Side-chain substitutions in a minibinder against a PepSY-like protein

The target is a putative beta-lactamase-inhibitor-like PepSY-like domain-containing protein from Duncaniella dubosii.

Target sequence: MTGASSYDVLFASGLEIDFDADGNWTDVDAPRGKVLPAGIVPLEIEEQLPDLSTTTGVNEISRDIYGYELELINGQELAFDTTYKFLGFLD

Starting binder: PVIELTIKIKKDGKGYKVKIEKIDDNGNVETFEFNIPEFDIQLIKDKVKKYAPDFLVETIISQFEFVFEENLEGGYEVTIKKKEN

This is the structural model for those sequences.
């Protein structure tokens, strides 16, 4: 159970989804400068974004047993716990 | 062992042509083609499971079924690559 993915899924659009050895997703990346398709970021996280950033566009989301990390299209990185509580900005 | 799976869907007349390619770690390619009368993600999952049973494909596709449907129904290509640890 390292940080390396066991399966990578690449769509022709450039969207990429990484999965661990058990088939659980760990990362979803949109092409540079693009936002993720609707329905990928938990609604409970999406609803918080307008209060946290000047943009709501999410380029990447990752998760592990501790929570979620988002990268917005403006380069900001945000962390949330497993209950979708905002934990702070990442440098 | 199989290390890469590609699912390609093309509109073909009234229905769709589906092409599944498996690539093993020696570079050998196996190709399976079939036609479907309308887009059906469950049928595609069943066929992929039959041709590539070692790939957790149903589990992987099911977590993002709406994304797979959007990308596959429009005649897109998706590649699933199993990485060695």
């Amino acid at each position: 159970m390292t940080g390396a993915s066991s399966y990578d899924v690449l769509f022709a659009s450039g969207l990429e989804i990484d999965f661990d050895a058990d088939g659980n997703w760990t990362d979803v990346d949109a092409p540079r400068g693009k936002v993720l398709p609707a329905g990928i970021v938990p609604l409970e996280i999406e609803e918080q974004l307008p209060d946290l950033s000047t943009t709501t566009g999410v380029n990447e989301i990752s998760r592990d047993i501790y929570g979620y990390e988002l990268e917005l299209i403006n380069g900001q990185e945000l962390a949330f716990d497993t209950t979708y509580k905002f934990l702070g900005f990442l440098d | 062992p199989v290390i890469e799976l590609t699912i390609k869907i093309k509109k073909d007349g009234k229905g769709y042509k589906v092409k599944i390619e498996k690539i093993d770690d020696n570079g050998n390619v196996e190709t399976f083609e079939f036609n479907i009368p309308e887009f059906d993600i469950q049928l595609i999952k069943d066929k992929v499971k039959k041709y590539a049973p070692d790939f957790l494909v149903e589990t992987i596709i099911s977590q993002f079924e709406f994304v797979f449907e959007e990308n596959l129904e429009g005649g897109y290509e998706v590649t699933i690559k199993k990485k060695e640890n």

Every structure and outcome here comes from computational prediction, with nothing measured in a laboratory.

Round 1 changes binder Leu56 to Lys, which is predicted to be neutral. From its loop, leucine rests against target Tyr7 and Asp22, and lysine keeps both contacts, probably because the hydrocarbon stem of its side chain can stand in for leucine. Elsewhere, binder Phe55 settles against target Tyr7 and binder Gln63 gains a hydrogen bond to target Arg63, with no net benefit. The starting binder remains the working design.

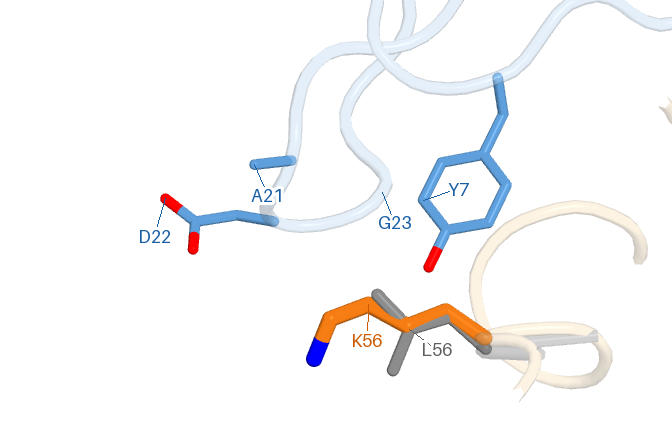
Binder Leu56 to Lys near target Tyr7 and Asp22, with the old side chain in gray, the new one in orange and target residues in blue. Throughout, dashed lines are the polar contacts of just the one model drawn; the text follows the consensus of the predictions, so the two can differ.

In round 2, binder Gln63 becomes Glu, and predicted affinity falls. Glutamine, in helix 2, hydrogen bonds to the backbone of target Gly23 and Trp25. Glutamate loses these bonds and lies against target Phe19 instead. The side chains are nearly the same shape, but glutamine's amide can both donate and accept hydrogen bonds, whereas a carboxylate only accepts. That difference may explain the loss, and Gln63 stays.

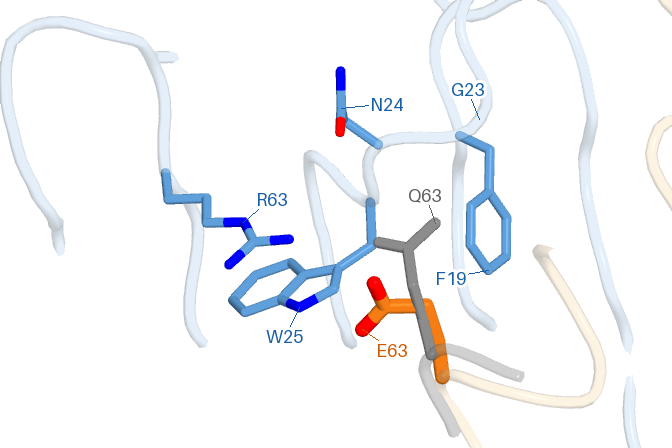
Binder Gln63 to Glu, with target Phe19, Gly23 and Trp25.

Round 3 takes binder Gln63 to Lys, which also underperforms in silico. Lysine likewise trades the backbone hydrogen bonds for contact with target Phe19. In addition, binder Phe64 loses touch with target Val28 and Ile40, and binder Phe68 with target Phe11. Since neither charge works, and lysine is itself a donor, the site appears to want the particular reach and bonding pattern of the neutral amide.

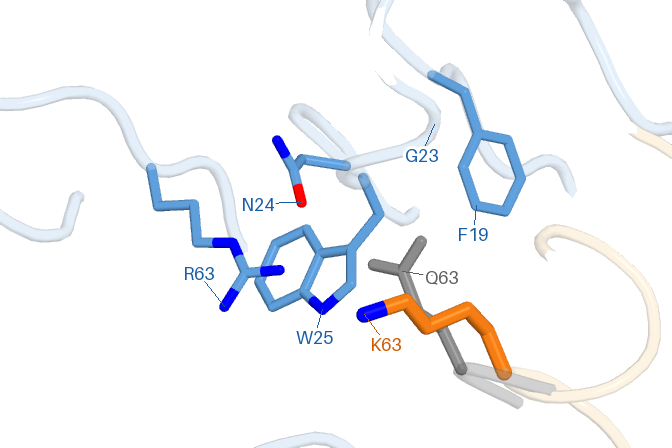
Binder Gln63 to Lys, with target Phe19, Gly23 and Trp25.

Round 4 combines binder Glu77 to Val with Lys81 to Gly, for a predicted loss. In the working design, binder strand 4 pairs with the target through backbone hydrogen bonds. Glu77, in the loop just before that strand, bonds to target Ala12, and Lys81, within it, to target Asp8. The variant cannot be placed reliably, so its contacts are unknown. Glycine's flexibility could weaken the strand, but the effects of the two substitutions cannot be separated.

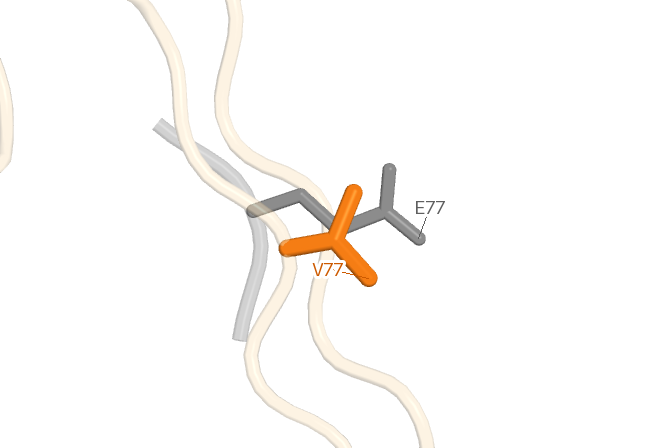
Binder Glu77 to Val, with no target residue near enough to be drawn.

In round 5, binder Val67 to Ser and Ile80 to Leu together come out far behind in the prediction. Val67, in helix 3, ordinarily touches target Phe11, while Ile80, in strand 4, meets target Val9. No dependable arrangement emerges for the variant. Serine removes nonpolar surface, and leucine lacks the branch near the backbone that suits isoleucine to strands, so either could contribute.

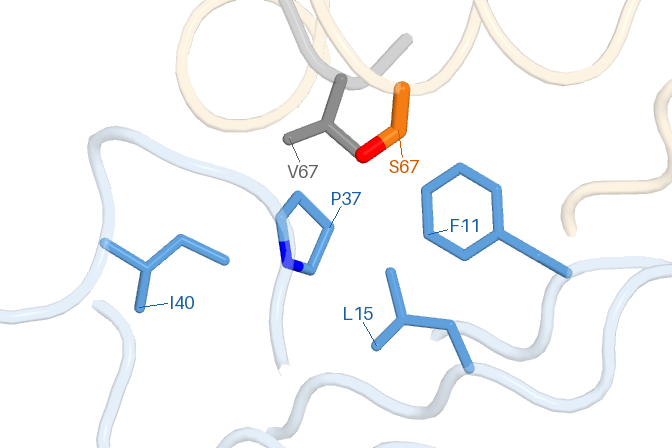
Binder Val67 to Ser, with target Phe11, Leu15, Pro37 and Ile40.

Round 6 changes binder Phe68 to Tyr, which is predicted to be deleterious. The phenylalanine, in helix 3, sits against target Val9 and Phe11, while tyrosine makes no consistent contact with the target. The only addition is a hydroxyl group. It probably fits poorly here because it needs both room and a hydrogen-bonding partner, and these two target side chains are purely nonpolar.

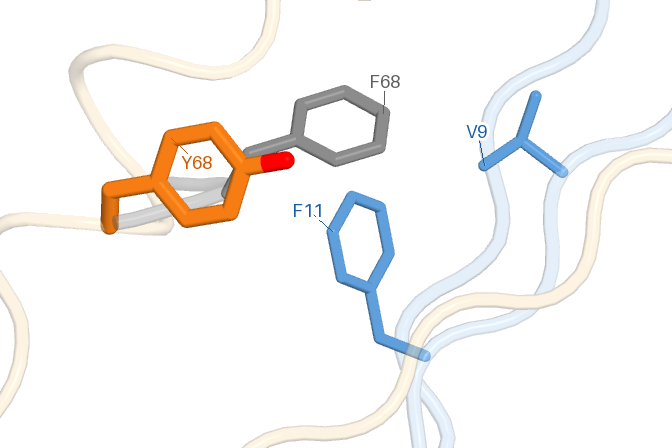
Binder Phe68 to Tyr, beside target Val9 and Phe11.

With binder Ile60 to Arg and Glu77 to His in round 7, predicted affinity falls sharply. Ile60 reaches from helix 2 to the rings of target Tyr7 and Phe19, and Glu77 supplies the backbone bond to target Ala12. The variant's position on the target is uncertain. A long, charged arginine looks ill suited to that aromatic surface, although the histidine may share responsibility.

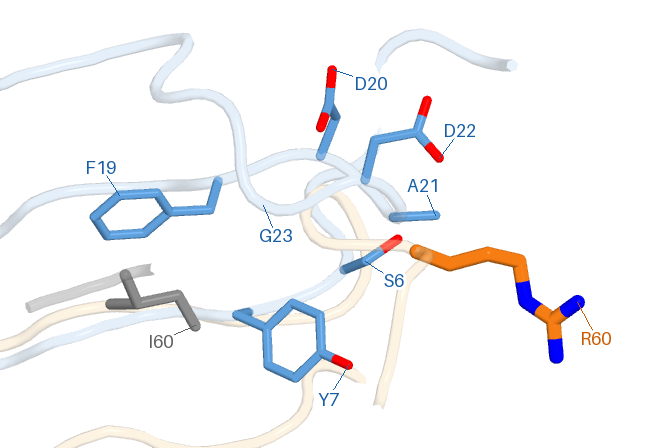
Binder Ile60 to Arg, with the variant laid onto the earlier design's pose near target Tyr7 and Phe19.

Round 8 pairs binder Ile60 to Pro with Asn71 to Ser and gives a large predicted loss. The substitutions affect the contacts of Ile60 with target Tyr7 and Phe19 and of Asn71, in helix 3, with target Phe11. Again there is no trustworthy model of the complex. Proline cannot donate a backbone hydrogen bond and may distort helix 2, but its effect is not isolated from that of the serine.

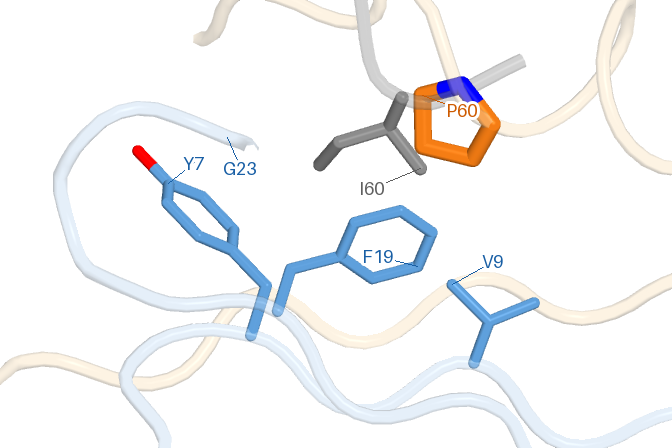
Binder Ile60 to Pro, with the variant laid onto the earlier design's pose near target Tyr7, Val9 and Phe19.

Round 9 tests binder Ile60 to Glu alone, and it underperforms by a wide margin in silico. Where isoleucine nestles against target Tyr7 and Phe19, glutamate leaves the binder without a well-defined placement. This time the loss belongs to position 60. Burying a charge against these rings is probably costly, and the need for a nonpolar, helix-compatible residue would fit the arginine and proline variants too. Ile60 is retained.

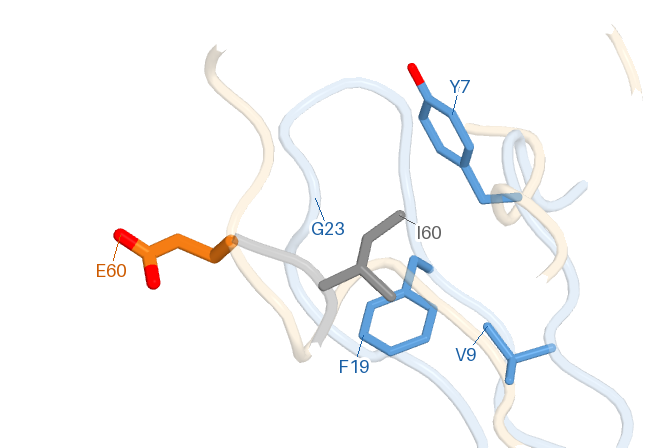
Binder Ile60 to Glu, with the variant laid onto the earlier design's pose near target Tyr7, Val9 and Phe19.

In round 10, binder Asn71 to Asp and Val78 to Ile come out behind in the prediction. Both original residues touch target Phe11. Isoleucine, in strand 4, keeps that contact, but aspartate does not. Binder Phe64 also shifts, leaving target Trp25, Val28 and Ile40 for Val9 and Phe11, while binder Phe55 gains contact with target Tyr7. Either a charge beside the Phe11 ring or extra bulk at position 78 could drive this rearrangement.

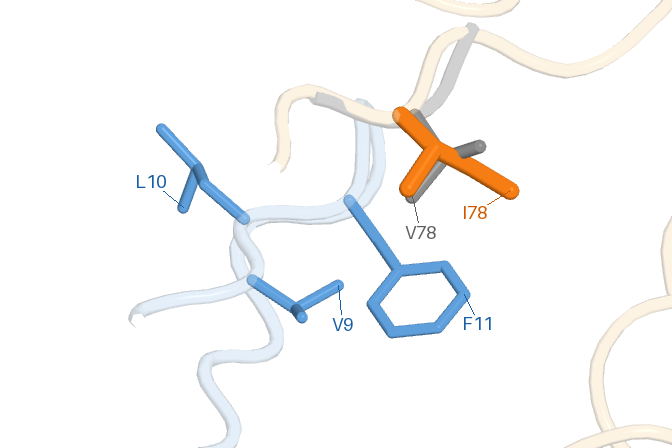
Binder Val78 to Ile, with target Val9, Leu10 and Phe11.

Round 11 makes binder Phe55 to Ile and Ile80 to Arg, and predicted affinity drops. Phe55, in a loop, only grazes target Tyr7, whereas Ile80 lies against target Val9. The new complex is too uncertain to show what replaces these contacts. Putting a charge against valine is the more obvious chemical mismatch, though the pairing leaves that an inference.

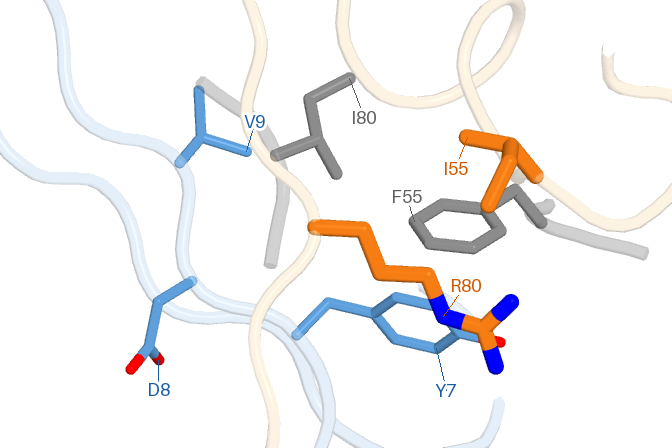
Binder Ile80 to Arg and Phe55 to Ile, with the variant laid onto the earlier design's pose near target Tyr7, Asp8 and Val9.

Binder Thr59 to Ala and Glu77 to Gln, in round 12, are predicted to be strongly deleterious. Thr59, in helix 2, just brushes target Asp22 and Gly23, and Glu77 bonds to target Ala12 through its backbone, which glutamine shares. The variant has no reliable placement, and the old contacts do not explain so large a loss. Every variant replacing Glu77 has fallen behind, but each carries another substitution as well.

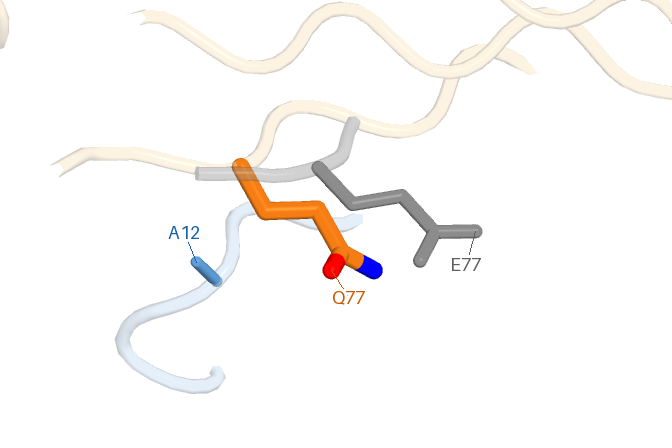
Binder Glu77 to Gln, near target Ala12.

Round 13 combines binder Thr59 to Val with Phe68 to Tyr, and the result is a predicted loss. Valine makes firmer contact with target Gly23 than threonine does, and binder Phe55 closes on target Tyr7. Tyr68, however, again gives up the contacts with target Val9 and Phe11. Round 6 shows that the tyrosine alone is enough for a loss, and the valine does not rescue it.

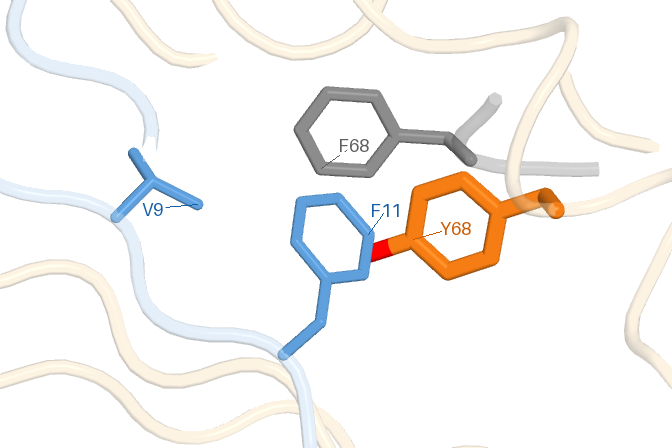
Binder Phe68 to Tyr, with target Val9 and Phe11.

In round 14, binder Thr59 to Ser and Phe66 to Leu leave predicted affinity about unchanged. Serine skims target Asp22 and Gly23 much as threonine does. In helix 3, the contact of Phe66 with target Ile40 gives way to a light touch on Ala38, Gly39 and Ile40. Both positions seem to tolerate these smaller, chemically similar residues. The working design is still the starting binder.

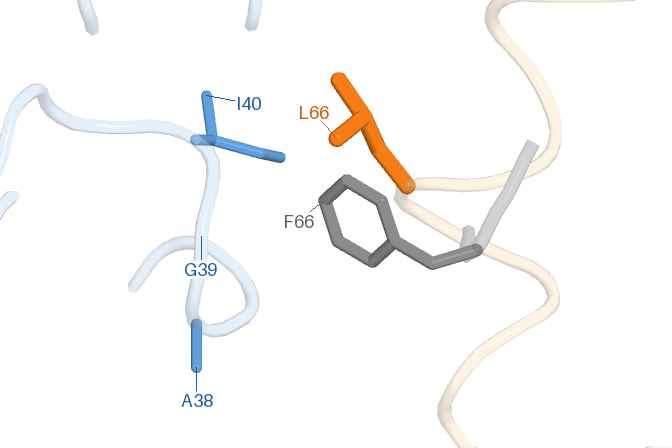
Binder Phe66 to Leu, near target Ala38, Gly39 and Ile40.

Round 15 introduces binder Glu38 to Ser and Asn71 to Leu, and the pair outperforms the working design in silico. Position 38, in a loop, has no lasting target contact before or after. Leucine touches target Phe11 as asparagine does, but offers the ring a nonpolar surface, and binder Tyr76 now rests against target Ala12 and Ser13. Better packing around Phe11 is a plausible cause, consistent with aspartate losing that contact in round 10, although a contribution from Ser38 cannot be excluded. Both substitutions enter the working design.

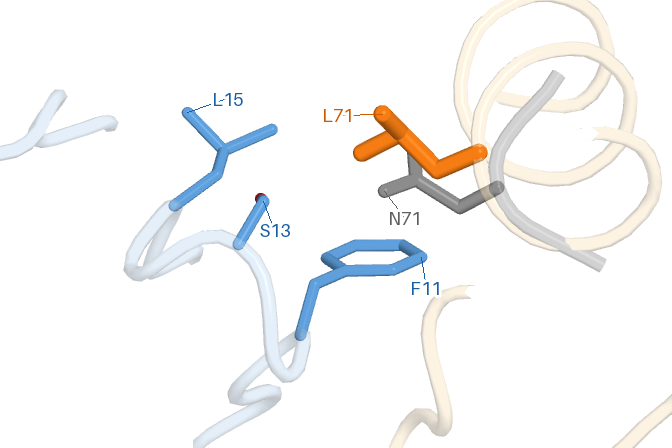
Binder Asn71 to Leu, with target Phe11, Ser13 and Leu15.

Round 16 changes binder Lys45 to Ala and brings a large predicted gain over the new working design. Neither residue, in helix 1, holds a contact with the target. Elsewhere, binder Asp54 gains a backbone hydrogen bond to target Tyr7, and binder Lys83 stops packing against target Asp8. These changes do not readily account for the size of the gain. Alanine favors helices and removes a positive charge, so an indirect effect through the binder's own structure is possible. The substitution is kept.

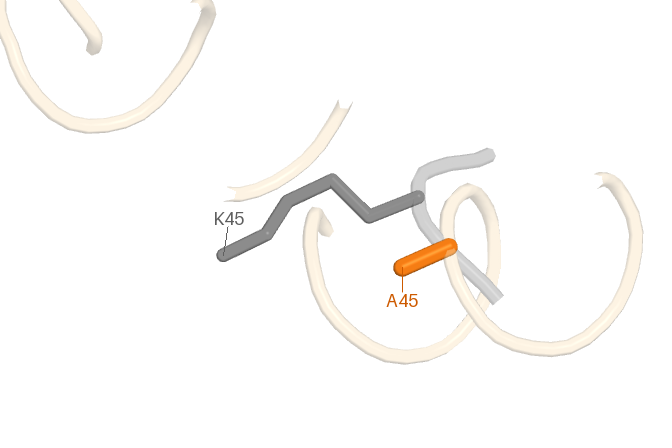
Binder Lys45 to Ala, with the old binder laid onto the new pose and no target residue near enough to be drawn.

The best design overall carries Glu38 to Ser, Lys45 to Ala and Asn71 to Leu. It comes out far ahead of the starting binder in the prediction, and its interface is modelled with confidence.

Final binder: PVIELTIKIKKDGKGYKVKIEKIDDNGNVETFEFNIPSFDIQLIADKVKKYAPDFLVETIISQFEFVFEELLEGGYEVTIKKKEN

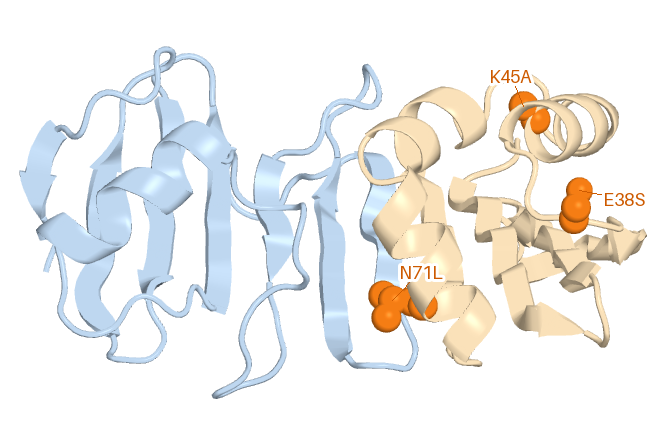
The whole final complex, with the target in pale blue, the binder in pale orange and the side chains that differ from the start as orange spheres.

For this target, the predictions favor a paired strand alongside a nonpolar patch. Binder residues 77, 79, 81 and 83 make backbone hydrogen bonds to target Ala12, Leu10, Asp8 and Ser6, respectively. The patch is covered by hydrophobic binder side chains: Ile60 on target Tyr7 and Phe19, Phe68 on Val9 and Phe11, Leu71 and Val78 on Phe11, Ile80 on Val9, and Val67 on Pro37 and Ile40. Binder Phe64, never substituted, spans target Ile17, Phe19, Trp25, Val28 and Ile40. Binder position 63 does best with glutamine's neutral amide, which bonds to the backbone of target Gly23 and Trp25.

Binder positions 56, 59 and 66 allow some variation, and alanine is favored over lysine at position 45, away from the interface. The predictions argue against glutamate at 60, either charge at 63 and a ring hydroxyl at 68. Less directly, since the evidence comes from paired substitutions, they discourage arginine or proline at 60, polar or charged residues at 67 and 80, aspartate at 71, glycine in the pairing strand, and replacing Glu77.